Client: My target is a bacterial nucleotidyltransferase: MSNALVITPLRNAVASLSTALAQPKNEFIRDAVIQRFEYTYELAWKMLRRQMVEDLGAESVTPLSRQDLFRLAAERGLIADPLPWFAYHKARNITSHTYNEAVAEEVYQAAQSFLGDAEGLLRALGTSDA

My starting nanobody is: QVQLVESGGGLVQPGGSLRLSCAASGFNFRRYGMNWVRQPPGKGLEWVSDIFGFNNFATYVDSVEGRFTIIRDNDKKMVYLQMTSLKTEDTAVYYCAKDDDDPSSEAIEHEGQGTQVTVSS

In silico complex, binder last:
């Protein structure tokens, strides 16, 4: 089955995040980056989970922790390295519980690193259509 | 604390339709993705579908795509699973589940008793 329609939301989200990161940083751009990171990260890990469910079966993937999901995704070539993805998840979780200046900077930095890994995932999902 | 209460299951013939409901409380509903998982007779849990915390984007396992629709209502803190073109293979106890906070914990945890869906001629 083609993944083209399924990955279009992720492609659009990555482009949106890239656009915000390309702007000169100020408090408003930082907030836009954080919001777009949260949305894009959620799309990314869920598309990754969906792909692995299709590849391996729901019963093999459903019980996995998020860490084990990322480790297995790396083993299968969908992402290069699970360790940054653990950090992205932590950054996403922090905004769910606490938001202040220090948290905003931490998440902004995570978003900067995340963009390249999200682009890598898009490429991997596109080739798995073949 | 976290409470998820499923309802709407029943007995239906192949090709039939059902709509499952999940009432959520005890957490910041809008911040978390929500899932439907199912347990067929004698088998383990299988992920079926999810819907994102901040929007209505949803994904499905291939075997239900095009037949099932997950819907969330943030104001009512409700998740639904609209099921159509049901097959005997869809027979299972269905649970809704909240996405986890901690990357080291299980990705999907159900809290409710579930709702039985039986597809039988």
């Amino acid at each position: 089955m083609s993944n083209a329609l399924v990955i279009t939301p992720l492609r659009n989200a990555v482009a949106s995040l890239s656009t915000a990161l390309a702007q000169p940083k100020n408090e408003f751009i930082r907030d836009a980056v954080i919001q777009r990171f949260e949305y894009t990260y959620e799309l990314a890990w869920k598309m990754l989970r969906r792909q692995m469910v299709e590849d391996l079966g729901a019963e093999s993937v459903t019980p996995l922790s998020r860490q084990d999901l990322f480790r297995l995704a790396a083993e299968r070539g969908l992402i290069a390295d699970p360790l940054p993805w653990f950090a992205y998840h932590k950054a996403r979780n922090i905004t769910s519980h606490t938001y202040n200046e220090a948290v905003a900077e931490e998440v902004y930095q995570a978003a900067q690193s995340f963009l390249g890994d999200a682009e890598g995932l898009l490429r991997a999902l596109g080739t798995s259509d073949a | 604390q976290v409470q998820l209460v499923e309802s709407g299951g029943g007995l239906v013939q192949p090709g039939g339709s059902l709509r499952l409901s999940c009432a959520a409380s005890g957490f910041n509903f809008r911040r978390y993705g929500m899932n439907w998982v199912r347990q067929p007779p004698g088998k383990g849990l299988e992920w079926v579908s999810d819907i994102f915390g901040f929007n209505n984007f949803a994904t499905y396992v291939d075997s239900v795509e095009g037949r099932f629709t997950i819907i969330r209502d943030n104001d009512k803190k409700m998740v639904y699973l609209q099921m159509t073109s049901l097959k005997t293979e869809d027979t299972a106890v269905y649970y809704c589940a909240k996405d986890d906070d901690d990357p080291s914990s299980e990705a999907i945890e159900h809290e409710g008793q579930g709702t039985q869906v039986t597809v039988s001629s």

Where do they meet?

Consultant: The structures and binding outcomes here all come from computation, not measurement. With each chain numbered sequentially, the nanobody covers a mostly helical site rich in positive charge, including target Lys46, Arg49, Arg50 and Arg66. Target Pro9, Tyr39, Leu43 and Met47 offer hydrophobic surface near acidic Glu42, and a loop runs from Pro63 to Ser65. Each nanobody mutant is compared with the parent sequence, meaning the best design so far.

Client: What does tryptophan in place of Thr59 do?

Consultant: It is predicted to diminish binding. Thr59 rests against target Arg50, whereas the mutant has no reliable bound position. The large ring may not fit there.

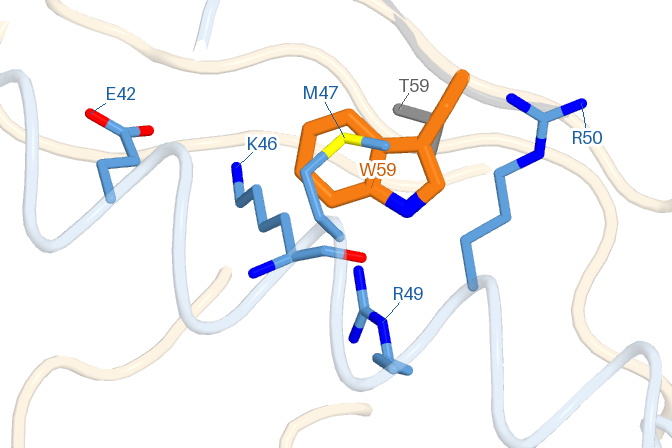
Tryptophan (orange) in place of Thr59 (gray), overlaid on the parent pose, with target residues including Arg49 and Arg50 in blue. In every panel, a dashed line is a polar contact in that particular model; the text counts only contacts that most of the models share.

Client: And asparagine in place of Asp99?

Consultant: That swap is expected to hurt. Asp99 lies against target Trp45 and forms a salt bridge with Lys46, and with asparagine the docking becomes uncertain. The two side chains are similar in size, so the charge probably matters, despite nearby target Glu42.

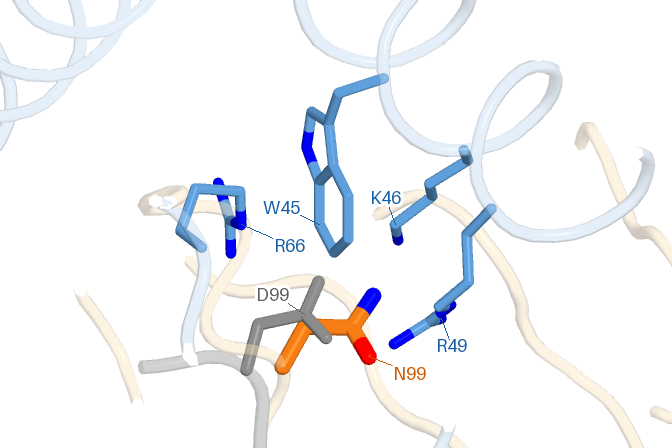
Asparagine in place of Asp99, overlaid on the parent pose, with target Trp45, Lys46, Arg49 and Arg66.

Client: How about methionine in place of Phe52?

Consultant: This is predicted to boost binding, and the mutant becomes the parent sequence. Methionine keeps the ring's contacts with target Glu42, Leu43 and Lys46 and also reaches Tyr39. A flexible hydrophobic chain may follow the helix surface better.

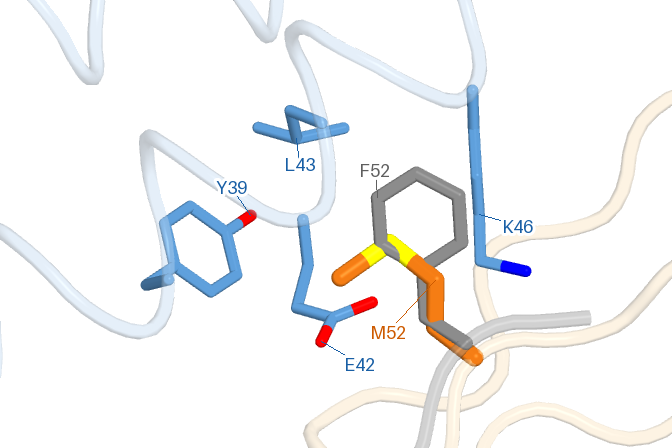
Methionine in place of Phe52, with target Tyr39, Glu42, Leu43 and Lys46.

Client: What about threonine in place of Asp101, together with histidine in place of Ser104?

Consultant: The pair is expected to hurt. Ser104 only grazes target Ser65 and Gln67, while histidine lies against Gln67 and hydrogen-bonds to it. However, the binder backbone at 101 loses its hydrogen bond to target His89, keeping the one to Asn93. Neither swap can be blamed alone.

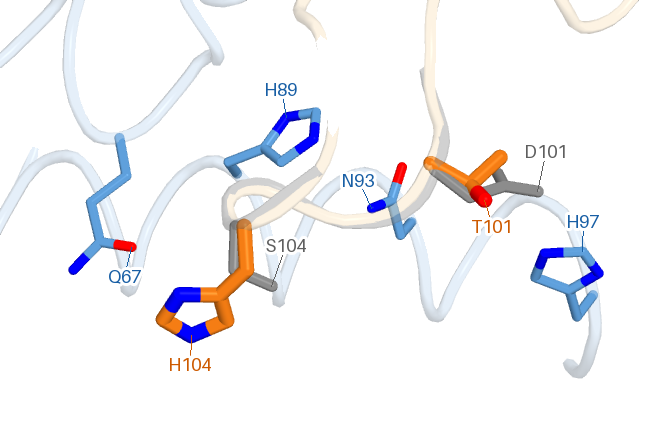
Threonine in place of Asp101 and histidine in place of Ser104, with target Gln67, His89 and Asn93.

Client: Threonine in place of Asp50?

Consultant: It is predicted to diminish binding sharply. Asp50 forms salt bridges with target Lys46 and Arg49, and the mutant cannot be placed with confidence. Neutral threonine presumably leaves those charges without an important partner.

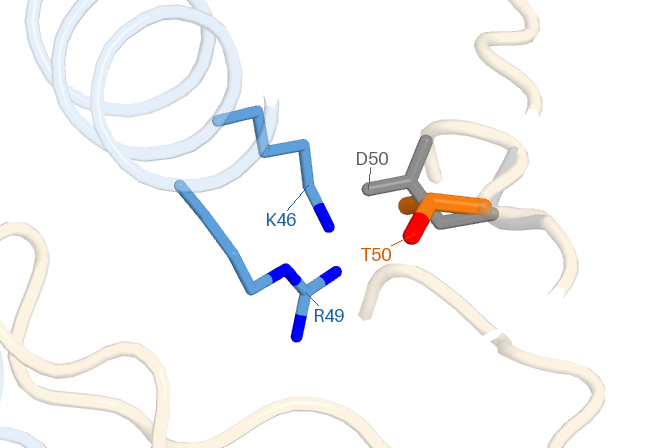
Threonine in place of Asp50, overlaid on the parent pose, with target Lys46 and Arg49.

Client: What happens with isoleucine in place of Asp100?

Consultant: Predicted binding is about the same, so the parent sequence stays. A salt bridge to target Arg66 and a hydrogen bond to His89 give way to glancing contacts, and binder Phe54 and Val61 lose some packing. This aspartate's charge appears dispensable.

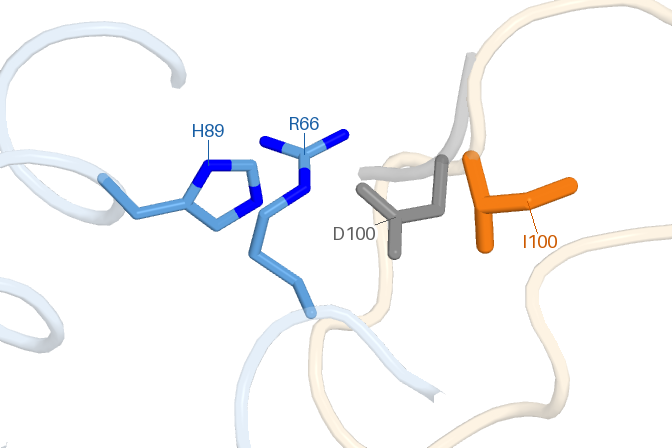
Isoleucine in place of Asp100, with target Arg66 and His89.

Client: And tyrosine in place of Asn55?

Consultant: Tyrosine is expected to hurt. It still touches target Tyr39 but lacks asparagine's hydrogen bond to it. Elsewhere, binder Arg31 trades a salt bridge with target Glu38 for contact with Ser96, and binder Met52 and Phe54 lose some packing. The small polar group seems the better fit.

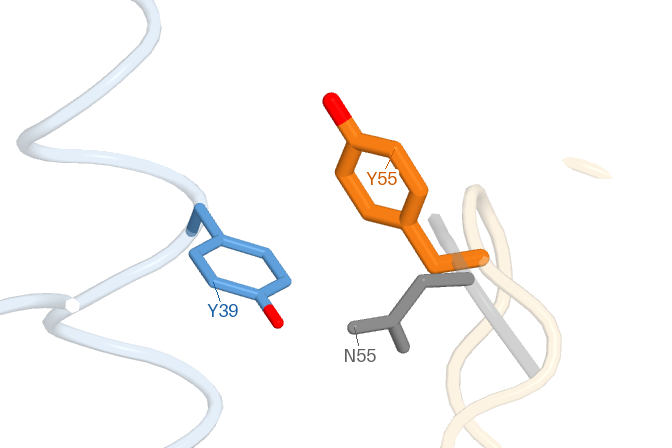
Tyrosine in place of Asn55, with target Tyr39.

Client: How does glutamine in place of Ser104 fare alongside proline in place of Glu106?

Consultant: Together they are predicted to boost binding, and both enter the parent sequence. Before and after, these positions only skim the target around Ser65. Binder Asp100 exchanges its salt bridge with target Arg66 for a backbone hydrogen bond, while binder Phe54 and Pro103 lose some packing. Proline might steady the binder loop, but the two swaps' effects cannot be separated.

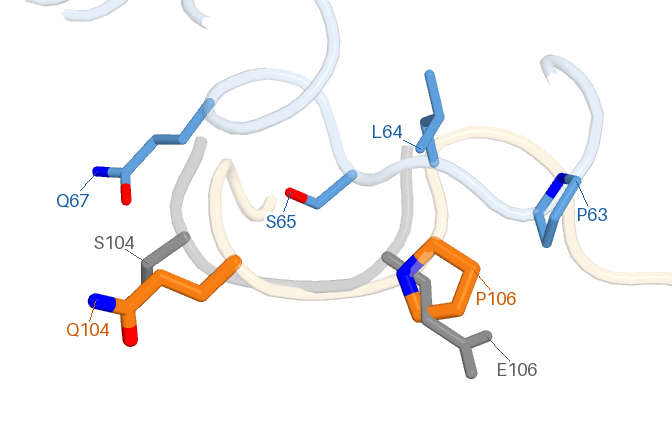
Glutamine in place of Ser104 and proline in place of Glu106, with target Pro63, Leu64, Ser65 and Gln67.

Client: Isoleucine in place of Phe57, plus phenylalanine in place of Asp99?

Consultant: This mutant is expected to hurt binding badly, and it has no dependable docked arrangement. In the parent sequence, Phe57 covers target Pro9, Leu43 and Met47, while Asp99 pairs with target Lys46 and Arg49. Losing the charge probably contributes, though the share due to isoleucine is unknown.

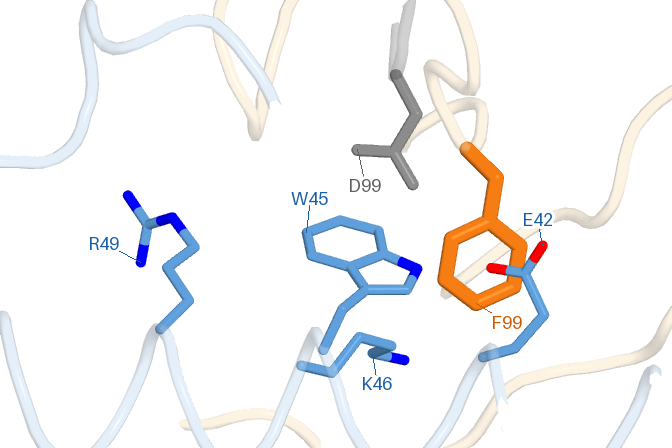
Phenylalanine in place of Asp99, with target Glu42, Trp45, Lys46 and Arg49.

Client: What about tryptophan in place of Asp99, by itself?

Consultant: It is predicted to diminish binding greatly. Tryptophan cannot replace the salt bridges to target Lys46 and Arg49, and no convincing complex emerges. Every replacement here removes the negative charge, the likely common cause, and bulk may add to the cost.

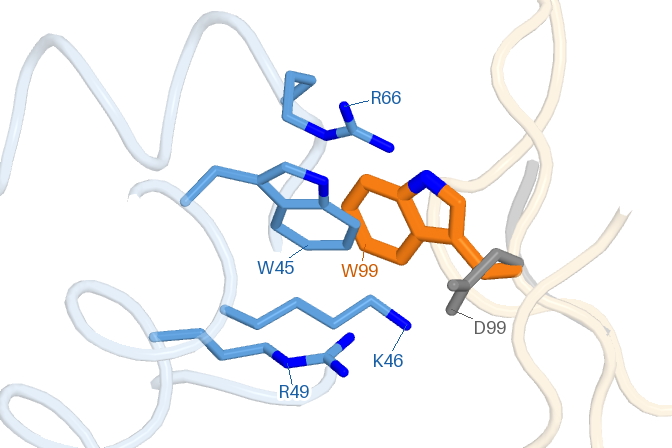
Tryptophan in place of Asp99, overlaid on the parent pose, with target Trp45, Lys46, Arg49 and Arg66.

Client: And serine in place of Pro103?

Consultant: That is expected to hurt a great deal. Pro103 makes backbone-to-backbone hydrogen bonds with target Arg66 and Gln67 and nestles against Gln67 and His89. Serine has only a backbone hydrogen bond to Arg66, and the nanobody shifts. Binder Ser105 gains a hydrogen bond to target Thr62, but binder Asn35, Gly44 and Glu46 lose their respective contacts with target Arg49, Glu59 and Ala58.

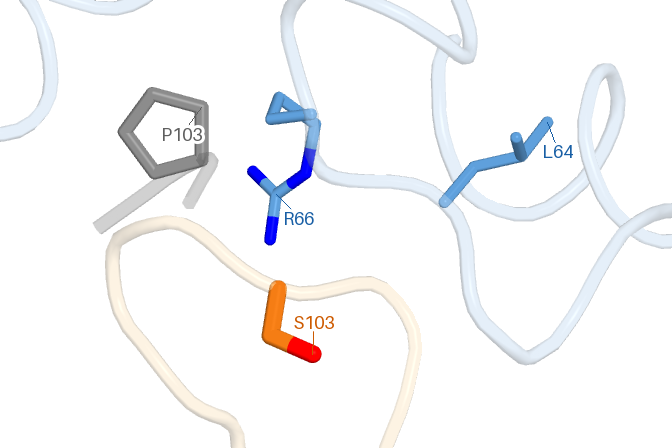
Serine in place of Pro103, with the parent binder overlaid on the new pose beside target Leu64 and Arg66.

Client: What does lysine in place of Asp101 do?

Consultant: It leaves predicted binding essentially unchanged and is not kept. The backbone hydrogen bonds to target His89 and Asn93 survive. Lysine adds a hydrogen bond to target Ser96 but approaches positive Arg92, effects that may cancel. The backbone seems to count for more than the charge here.

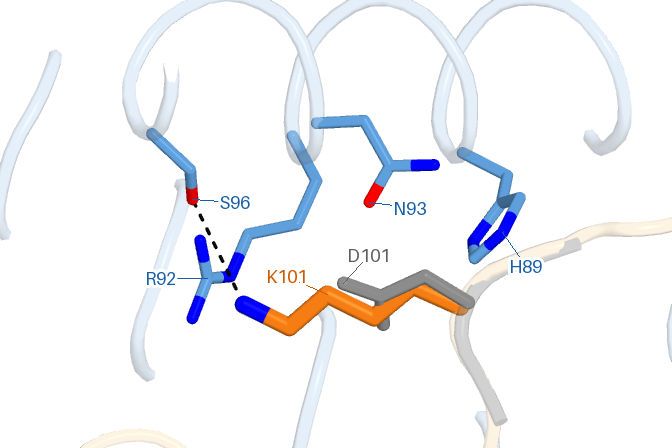
Lysine in place of Asp101, with target His89, Arg92, Asn93 and Ser96.

Client: Aspartate in place of Phe54?

Consultant: The swap is predicted to diminish binding severely. Phe54 only brushes target Glu42, and aspartate makes no lasting contact, so the contacts do not explain so large an effect. Repulsion from Glu42 or a change in the binder loop's shape is possible.

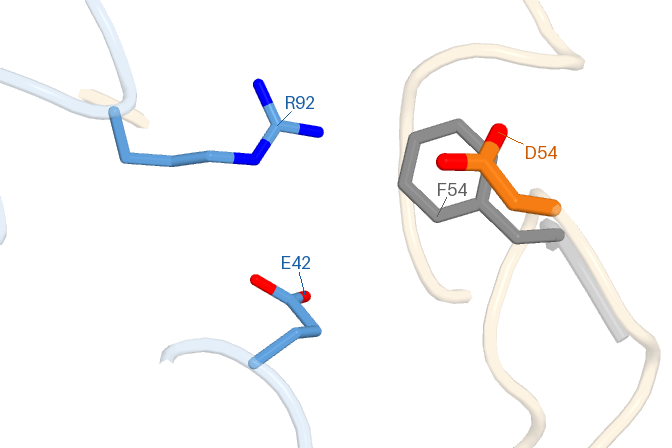
Aspartate in place of Phe54, with target Glu42 and Arg92.

Client: How about aspartate in place of Pro103?

Consultant: Little change in binding is expected, and proline stays. Aspartate preserves the backbone bonds to target Arg66 and Gln67 and the packing against Gln67 and His89, adding contact with Arg66 and a hydrogen bond to Gln67. Set beside serine, this suggests that holding those contacts matters more than having a proline ring.

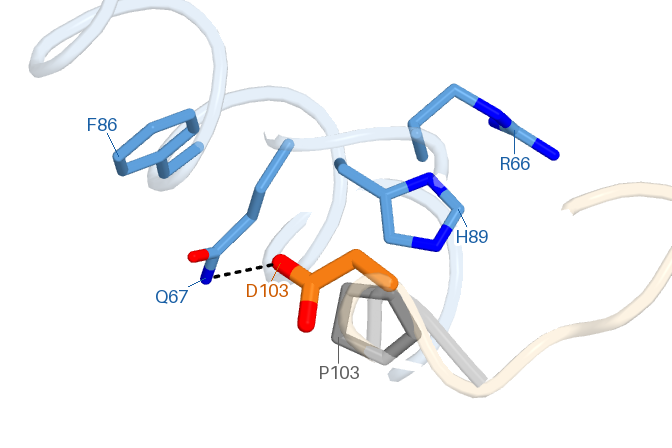
Aspartate in place of Pro103, with target Arg66, Gln67, Phe86 and His89.

Client: And asparagine in place of Asp100?

Consultant: Asparagine is expected to help, and it joins the parent sequence. Both residues make the same backbone hydrogen bond to target Arg66, so the contacts offer no explanation. Removing the charge may not be the whole story, since isoleucine makes no clear difference in an earlier parent sequence.

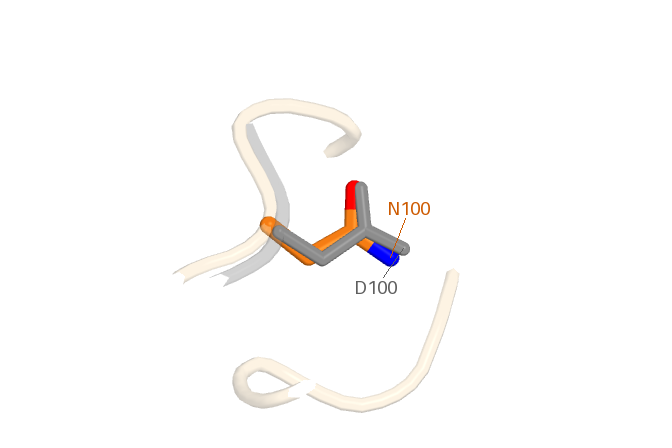
Asparagine in place of Asp100, with no target residue near enough to be drawn.

Client: What about tyrosine in place of Asp101, with threonine in place of Ile108?

Consultant: The combination is predicted to diminish binding. Tyrosine gains hydrogen bonds to target Glu42 and Arg92 but loses the backbone bond to Asn93. Ile108 leans on target Arg49, which threonine scarcely reaches. Binder Ala107 gains contact with target Trp45, while binder Pro103 loses contact with target His89. Either swap could be responsible.

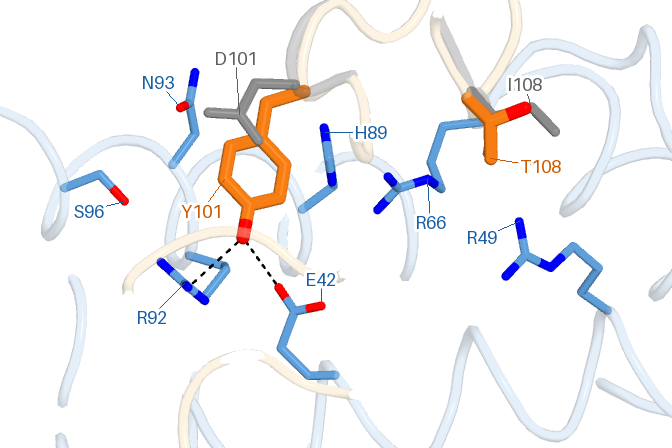
Tyrosine in place of Asp101 and threonine in place of Ile108, with target Glu42, Arg49, His89, Arg92 and Asn93.

Client: With Asn100 now in the binder, what does aspartate in place of Pro103 do?

Consultant: Predicted binding again holds level, so the swap is not carried forward. The backbone pairing with target Arg66 and Gln67 persists, and the extra Arg66 contact and Gln67 hydrogen bond bring no evident benefit.

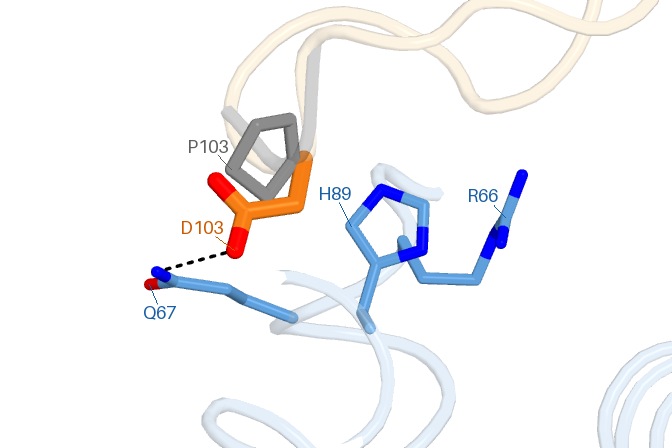
Aspartate in place of Pro103, with target Arg66, Gln67 and His89.

Client: Which design comes out best?

Consultant: The one with methionine in place of Phe52, asparagine in place of Asp100, glutamine in place of Ser104 and proline in place of Glu106. Together these are predicted to boost binding greatly over the start, with a confidently modelled interface.

Its sequence is: QVQLVESGGGLVQPGGSLRLSCAASGFNFRRYGMNWVRQPPGKGLEWVSDIMGFNNFATYVDSVEGRFTIIRDNDKKMVYLQMTSLKTEDTAVYYCAKDNDDPQSPAIEHEGQGTQVTVSS

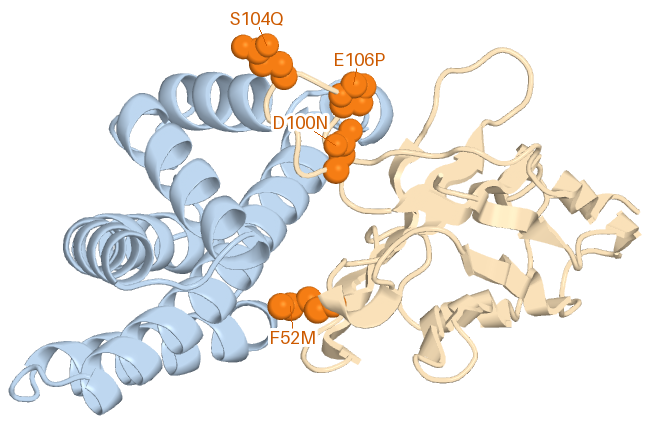
The whole final complex, with the target pale blue, the binder pale orange and side chains that differ from the start as orange spheres.

Client: So what does this target want from a binder?

Consultant: The predictions favor aspartates at binder positions 50 and 99, facing target Lys46 and Arg49. Nearby, they favor flexible, hydrophobic Met52 against target Leu43, aromatic Phe54, a small hydrogen-bonding Asn55 beside target Tyr39, and compact Thr59 against target Arg50. Binder Phe57 and Ile108 supply packing and Gln104 with Pro106 is preferred, though the evidence for these comes from paired swaps.

The binder's long loop holds on largely through its backbone. Asparagine is favored at 100, aspartate or lysine suits 101, and proline or aspartate suits 103, preserving bonds to target Arg66, Gln67, His89 and Asn93. The predictions argue against removing the charge at 50 or 99, large rings at 55 or 59, aspartate at 54 and serine at 103.